Fitting a nanobody to a Streptomyces IrrE N-terminal-like domain-containing protein

This site poses a problem of mixed chemistry. Leucine, isoleucine and proline side chains lie beside a histidine, a positively charged arginine and exposed backbone, so a binder must cover greasy surface without stranding polar groups. Every structure and outcome here is a model's informed guess, not a measurement.

Target: MNAYDPEAEIDAIGVPICYLPLRDSLAAWDAERRKVYCSEGLGPIHKRCALAHELAHIALGDHRCAYGGTTNVATFAQERTAELWAARRLISVVELAIAYDSGLPDSILARQLGVTPRIYRARLIAEKEDEQRWLGP

Starting nanobody: EVQLVESGGGVVQPGGSLRLSCAASGSISSAYMVAWYRQAPGKQRELVALIDSEGELWSADSVKGRFTISRVNAKDTVYLQMNSLRPEDTALYYCYMDDDDVRDDDAYWGQGTLVTVSS

Here is the predicted structure of the unmutated complex.
């Protein structure tokens, strides 16, 4: 698979990835220590999606709640924004168009694109948001 | 790790019906989707019918209206009801499952059950 590789991108920006058993998440970003933590033993698709999500937090300048946090609403908004960002990076507009033209069900398309169904659905949401952004408030 | 075992295949006349069953060795309630594929001799395996985790159904145009997939999570079993069978439906039918296990990105395949539609 020569698709987008978030592990390589994280490495290219000089951020180490520490693999260890994580209890409550698949991956995490620690802005203070400038480290990504990733659960060991993840399958390739889940690892790819999890690392893209953490890269989103890096790109967006987010911090983990462990630093005293924001409100629960702000935390949910940050995670939603990161998920949509990651989905856009994992699935290009061209890849999405080709997948949509196939007529196959979403769960099959997600596997073909090397993402989870959750990420595929997030990509569809991101596409709708991009279209609607030009239509008004 | 899940194992899938298909049954219910056989020989049937055109216009007849068969019901295929797929028994899973583990829970299918968390699967992203379960599906039936088929492979006729000399041809590539093709998706026939699918039901996803939200209960949405999909079927190939060649079988639409004739084949119905269903699942009974309490029995860890997937079914394919095949009606109005045609000779071109003759194939080895495989059960397929893609589960929600972060440790295992592999899909699970059964070994197949043969359906032959002939006079």
């Amino acid at each position: 698979m020569n698709a987008y590789d978030p592990e390589a991108e994280i490495d290219a920006i000089g951020v180490p990835i520490c693999y260890l058993p994580l209890r409550d998440s698949l991956a995490a970003w620690d802005a203070e220590r400038r480290k990504v933590y990733c659960s060991e033993g993840l399958g390739p698709i889940h690892k790819r999606c999890a690392l893209a999500h953490e890269l989103a937090h890096i790109a967006l300048g987010d911090h983990r709640c462990a630093y005293g946090g924001t409100t629960n609403v702000a935390t949910f908004a940050q995670e939603r924004t990161a998920e949509l960002w990651a989905a856009r990076r994992l699935i290009s507009v061209v890849e999405l168009a080709i997948a949509y033209d196939s007529g196959l069900p979403d769960s099959i398309l997600a596997r073909q694109l090397g993402v989870t169904p959750r990420i595929y659905r997030a990509r569809l949401i991101a596409e709708k948001e991009d279209e609607q952004r030009w239509l008004g408030p | 790790e899940v194992q899938l075992v298909e049954s219910g295949g056989g020989v049937v006349q055109p216009g007849g019906s068969l019901r295929l069953s797929c028994a899973a060795s583990g829970s299918i309630s968390s699967a992203y989707m379960v599906a039936w594929y088929r492979q006729a001799p000399g041809k590539q395996r093709e998706l026939v019918a699918l039901i996803d985790s939200e209960g949405e159904l999909w079927s190939a145009d060649s079988v639409k209206g004739r084949f119905t997939i269903s699942r009974v999570n309490a029995k860890d079993t997937v079914y394919l009801q095949m009606n109005s069978l045609r000779p071109e439906d003759t194939a080895l039918y495989y059960c397929y499952m893609d589960d929600d296990d972060v440790r295992d990105d592999d899909a699970y395949w059964g070994q197949g059950t043969l359906v032959t539609v002939s006079s």

Numbering is sequential along each chain, not by an antibody scheme. Each variant edits the incumbent, the best nanobody so far, and is compared with it. Residues belong to the nanobody unless assigned to the target.

1. What follows from Trp58 to Ile in CDR2 and Asp105 to Glu in CDR3? Prediction: binding is greatly impaired. Trp58 lies against target Leu104 and Pro105, while Asp105 hydrogen-bonds to the backbone of target Ile45 and His46. The variant cannot be placed reliably, leaving either edit suspect.

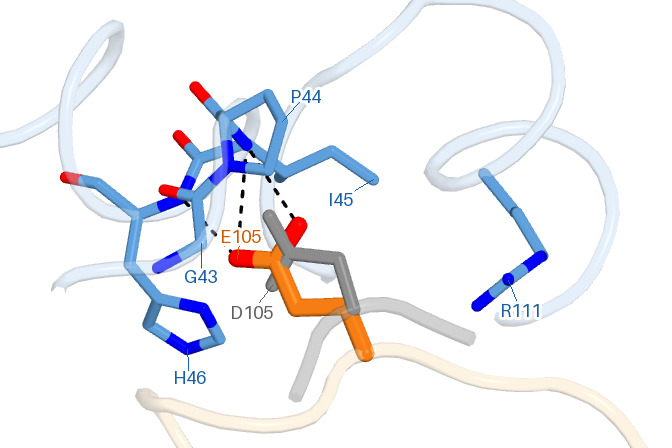
Asp105 to Glu near target Ile45 and His46, with the old side chain gray, the new orange and target residues blue. In every panel, a dashed line is a polar contact in that particular model; the description keeps to bonds found in a majority of the models.

2. How do Asp98 to Gln, Asp101 to Phe and Val102 to Ile fare in CDR3? Prediction: the variant is far less likely to bind. Gln cannot keep Asp98's salt bridge to target Arg111, and Ile enlarges a side chain already touching target Leu26, Leu42 and His46. No dependable structure emerges to show which matters.

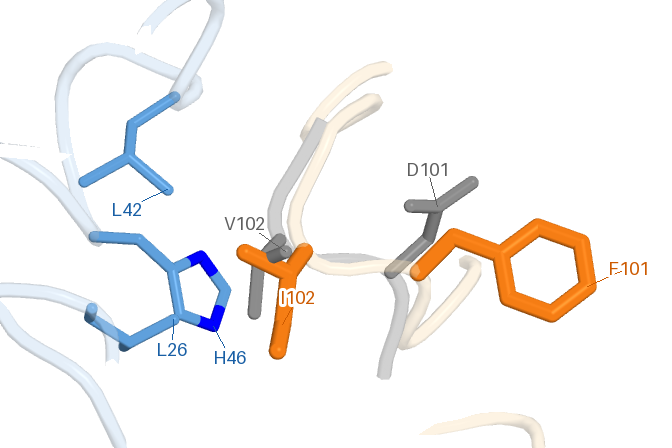
Val102 to Ile and Asp101 to Phe, with target Leu26, Leu42 and His46.

3. What about Leu50 to Met in CDR2, with Asp98 to Asn and Asp105 to Tyr? Prediction: binding suffers severely. Leu50 covers target Pro105 and Ile108, and the two acids engage target Arg111 and the Ile45–His46 backbone. Disturbing all these at once may be too much, though the new arrangement is uncertain.

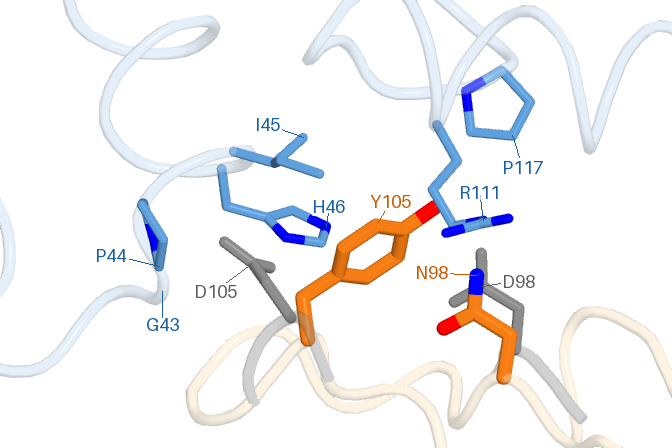
Asp105 to Tyr and Asp98 to Asn, with target Ile45, His46 and Arg111.

4. What do Asp99 to Ile and Val102 to Pro do in CDR3? Prediction: binding improves, and both edits are carried forward. Position 99 has no lasting target contact either way. Pro102 gives up target Leu42 but keeps Leu26, His46 and the backbone hydrogen bond to Gly43. Asp100 now reaches target His46 and Pro117. Proline may stiffen the loop helpfully, but its effect is not isolated.

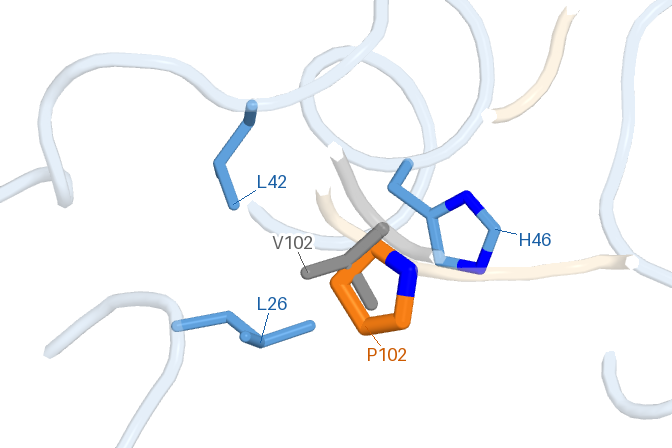
Val102 to Pro beside target Leu26, Leu42 and His46.

5. Do Leu50 to Phe and Asp100 to Asn matter? Prediction: binding is about unchanged, so the incumbent stays. Phe covers target Pro105 and Ile108 as Leu does. Asn keeps the hydrogen bond to target His46, suggesting that position 100 needs no charge.

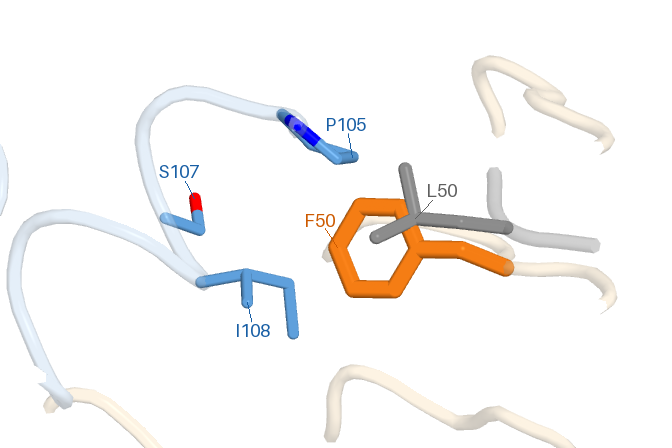
Leu50 to Phe beside target Pro105 and Ile108.

6. What comes of Tyr32 to Phe in CDR1, with Asp101 to Glu and Arg103 to Lys in CDR3? Prediction: the variant is roughly as likely to bind and is not adopted. Phe still meets target Ser107 and Pro117, so the hydroxyl seems dispensable. Lys loses a hydrogen bond to target Ser39 but settles against Gly41 and Leu42, while Glu101's backbone bonds to target His46.

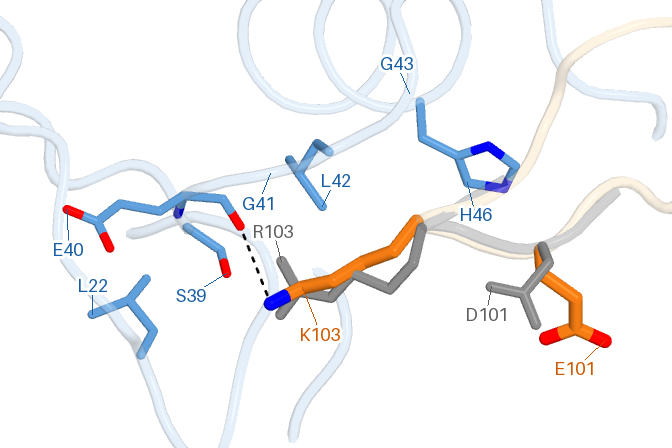
Arg103 to Lys and Asp101 to Glu, with target Ser39 through Gly43 and His46.

7. And Met33 to Tyr in CDR1, with Asp106 to Glu in CDR3? Prediction: binding is impaired. Tyr keeps Met's contacts with target Ser107 and Ile108, and position 106 still only grazes target Arg111. However, Asp100 loses target His46 and Pro117, perhaps because added bulk shifts the loops.

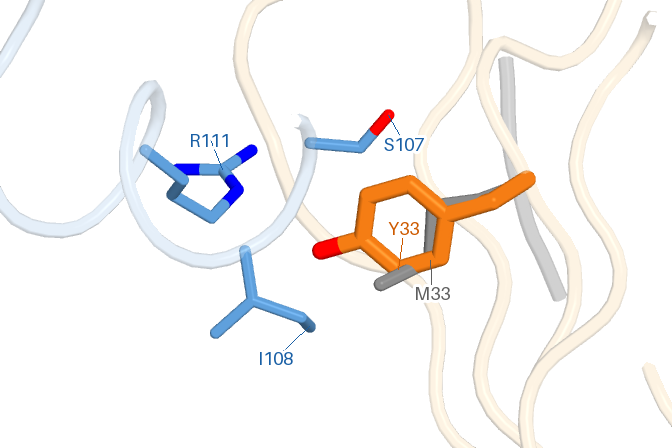
Met33 to Tyr beside target Ser107, Ile108 and Arg111.

8. How does Met33 to Gln fare alongside Asp100 to Val? Prediction: there is little difference, and the incumbent remains. Gln trades contact with target Ile108 for hydrogen bonds to Ser107. Val keeps target Pro117 but cannot hydrogen-bond to His46, so that bond looks replaceable.

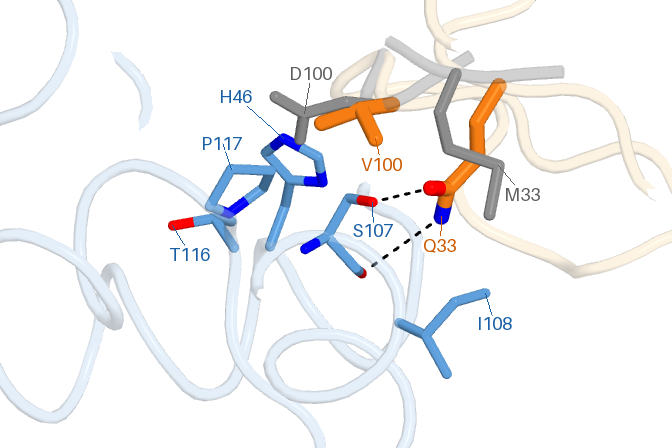
Met33 to Gln and Asp100 to Val, with target His46, Ser107, Ile108 and Pro117.

9. What happens with Tyr32 to Trp, Pro102 to Ser and Asp106 to Glu? Prediction: the variant is less likely to bind. Trp leaves target Ser107 and spreads across Ile45, His46, Thr116 and Pro117, possibly crowding Asp100, which loses that proline. Ser keeps Pro102's contacts without its rigidity. Glu106, still peripheral, also appears in variant 7, but neither variant isolates it.

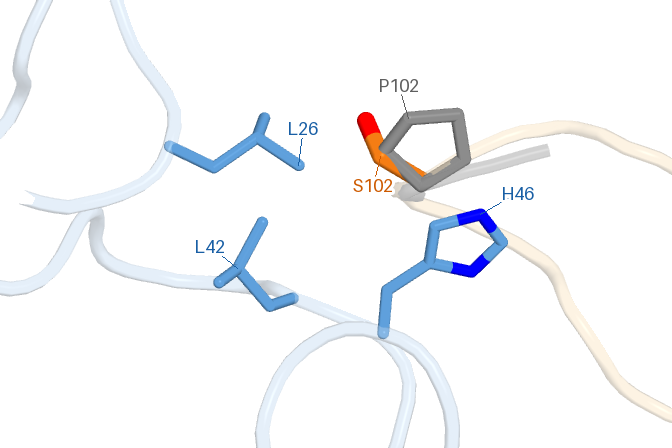
Pro102 to Ser beside target Leu26, Leu42 and His46.

10. What is the effect of Tyr96 to Trp and Asp101 to Ser, both in CDR3? Prediction: binding weakens. Tyr96 only brushes target Arg111, whereas Trp presses on it and Ile108. Position 101 stays marginal. Meanwhile, Asp100 loses target His46 and Pro117, so a local gain may cost fit elsewhere.

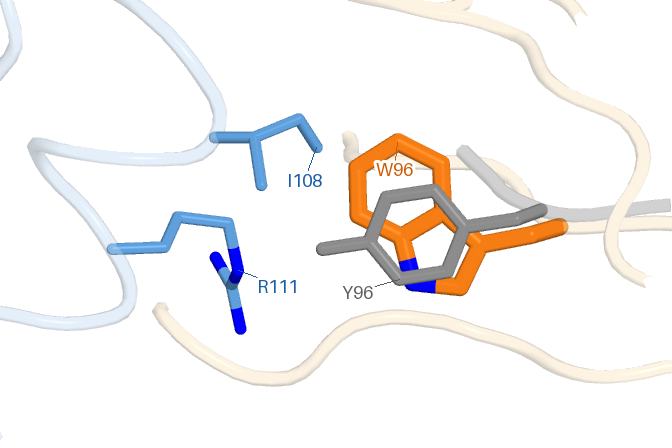
Tyr96 to Trp beside target Ile108 and Arg111.

11. Where do Tyr32 to Gln and Trp58 to Ser lead? Prediction: binding is much less likely. Gln retains target Pro117 but loses Ser107. Ser loses target Leu104 and scarcely reaches Pro105. Small polar groups probably cover these nonpolar surfaces poorly, and Trp58 is also missing from variant 1.

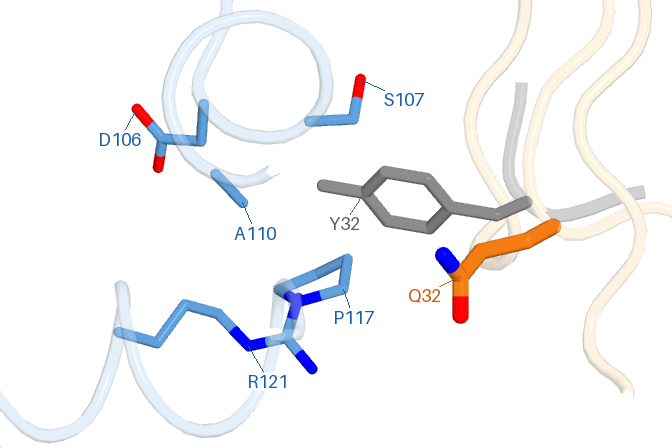
Tyr32 to Gln near target Ser107 and Pro117.

12. How about Asp100 to Glu with Arg103 to Leu? Prediction: these edits impair binding. Glu keeps target Pro117 but loses the hydrogen bond to His46. Leu rests on target Gly41 and Leu42, forfeiting Arg's hydrogen bonds to Ser39 and the Glu40 backbone. This target loop may prefer a polar partner.

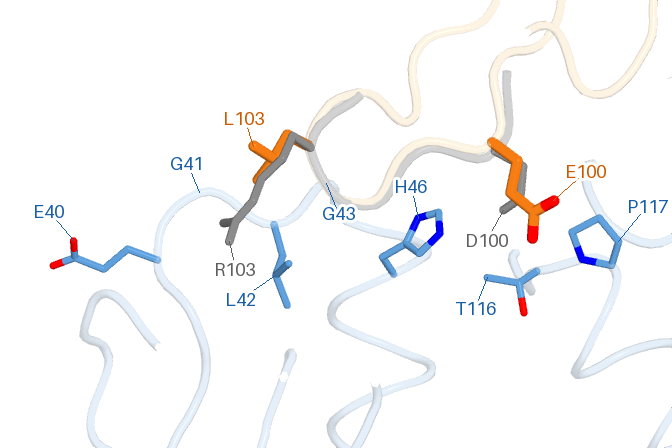
Arg103 to Leu and Asp100 to Glu, with target Glu40 through Gly43, His46 and Pro117.

13. What results from Asp98 to Ser, Pro102 to Asn and Asp105 to Thr? Prediction: the likelihood of binding hardly moves, and the incumbent stays. Yet the salt bridge to target Arg111 disappears, and positions 102 and 105 lose all steady contact, including their hydrogen bonds to target Gly43, Ile45 and His46. The contacts do not explain this outcome.

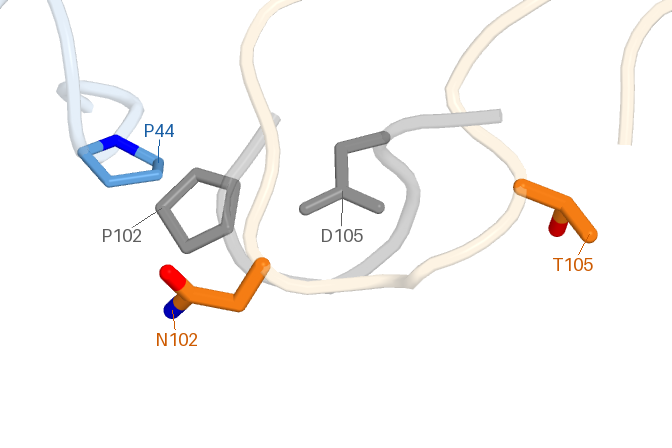
Asp105 to Thr and Pro102 to Asn near target Pro44, with the old binder laid onto the new pose.

14. What do Asp98 to Arg, Asp100 to Phe and Pro102 to Asp bring? Prediction: binding is heavily impaired. Arg would put a positive charge by target Arg111, Asp a negative one by Leu26, and Phe a bulky ring by His46. Each could hurt, but the model finds no convincing placement.

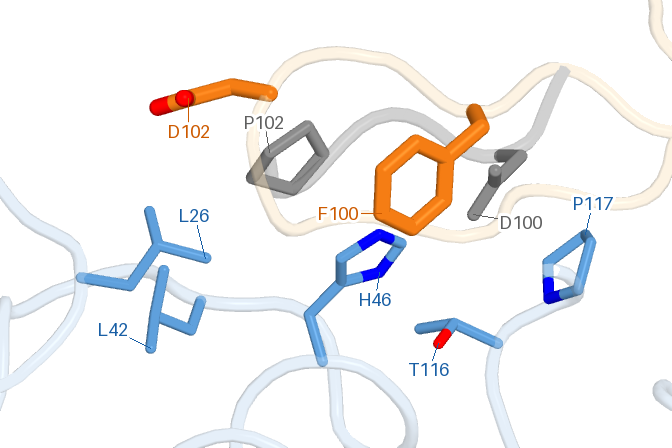
Asp100 to Phe and Pro102 to Asp near target Leu26, His46 and Pro117, with the variant laid onto the earlier design's pose.

15. How do Leu50 to Tyr, Trp58 to Thr and Pro102 to Phe compare? Prediction: binding becomes less likely. Tyr keeps target Pro105 but loses Ile108, and Thr has none of Trp's hold on target Leu104 and Pro105. Phe adds target Leu42, apparently too little to offset the thinner CDR2 coverage.

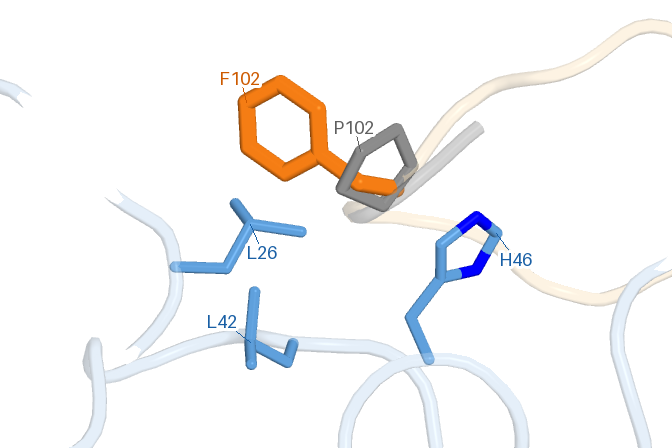
Pro102 to Phe beside target Leu26, Leu42 and His46.

16. What follows Glu54 to Asp in CDR2, Asp100 to Leu and Asp101 to Glu? Prediction: the variant is more likely to bind and becomes the incumbent. Leu exchanges the hydrogen bond to target His46 for packing across Ile45, His46 and Pro117. Position 54 stays off the interface and 101 at its fringe. Leucine's longer nonpolar reach than valine's is a plausible cause, though not tested alone.

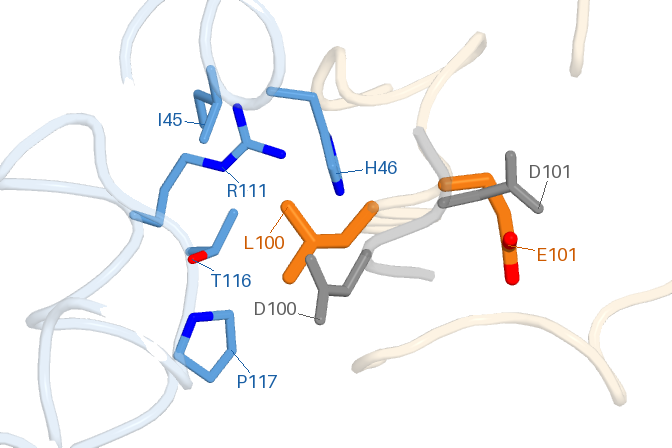
Asp100 to Leu and Asp101 to Glu, with target Ile45, His46 and Pro117.

17. What about Leu50 to Trp, with Tyr96 to His and Ala107 to Asp in CDR3? Prediction: the chance of binding falls sharply. Trp keeps target Pro105 but loses Ile108, and framework Leu47 loses that proline, suggesting that the ring is too large. His96 drops its faint contact with target Arg111, and Asp107 forms no salt bridge there.

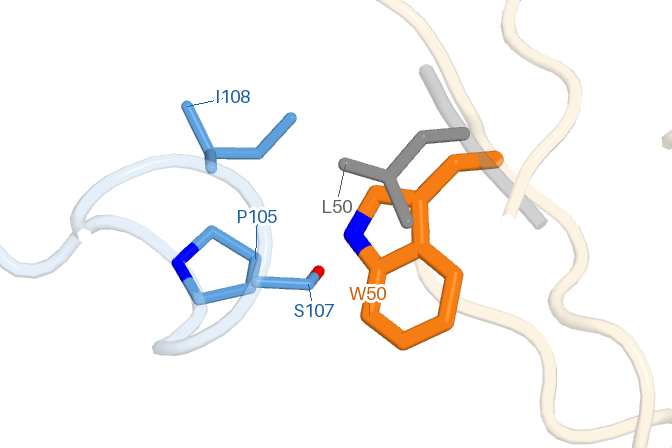
Leu50 to Trp beside target Pro105 and Ile108.

18. What comes of Arg103 to Asn, Asp105 to Glu and Asp106 to Ala? Prediction: binding improves, and these edits are kept. Asn hydrogen-bonds to the backbone of target Leu42, replacing Arg's bonds to Ser39 and Glu40. Glu105 keeps the bonds to target Ile45 and His46 and adds packing on Pro44, though a backbone bond to Arg111 goes. Ala106 stays peripheral. No edit earns sole credit, but accommodating Glu105 here casts suspicion on Trp58 to Ile in variant 1.

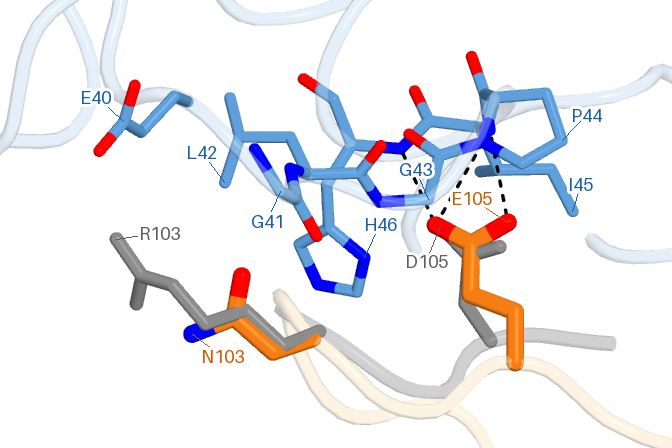
Asp105 to Glu and Arg103 to Asn, with target Glu40 through His46.

Variant 18 is the best overall. It has a confidently modelled interface and is predicted to be far more likely to bind than the starting nanobody.

Final nanobody: EVQLVESGGGVVQPGGSLRLSCAASGSISSAYMVAWYRQAPGKQRELVALIDSDGELWSADSVKGRFTISRVNAKDTVYLQMNSLRPEDTALYYCYMDILEPNDEAAYWGQGTLVTVSS

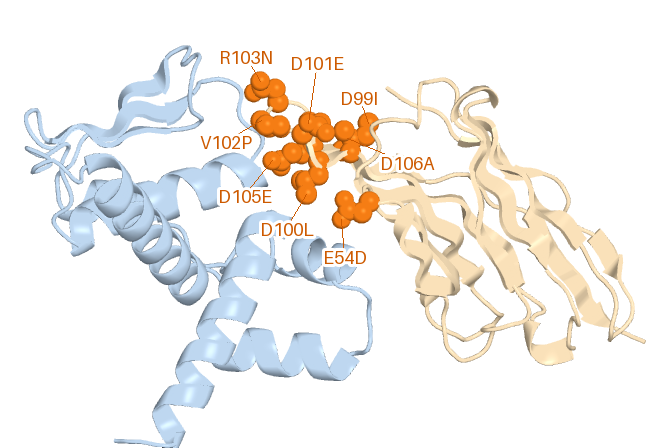
The final complex, target pale blue and nanobody pale orange, with side chains that differ from the start as orange spheres.

What does this target want? The predictions favor nonpolar cover over target Leu104, Pro105 and Ile108, supplied by Trp58, Leu47, Met33 and Leu or Phe at 50. Near target Ser107 and Pro117, they favor Tyr or Phe at 32. In CDR3, they favor Leu100 against target Ile45 and His46, Pro102 against target Leu26, and a hydrogen-bonding side chain such as Asn103 facing the target loop.

Two acids complete the favored interface: Asp98 pairs with target Arg111, and Glu105 accepts hydrogen bonds from the backbone at the start of the target's Pro44–His46 helix. Variant 13 cautions against calling either essential.

The predictions disfavor shrinking Trp58, placing Trp at 32, 50 or 96, lengthening Asp106 to Glu, and facing target Arg111 with a positive charge. Because edits always come in groups, each preference remains an inference.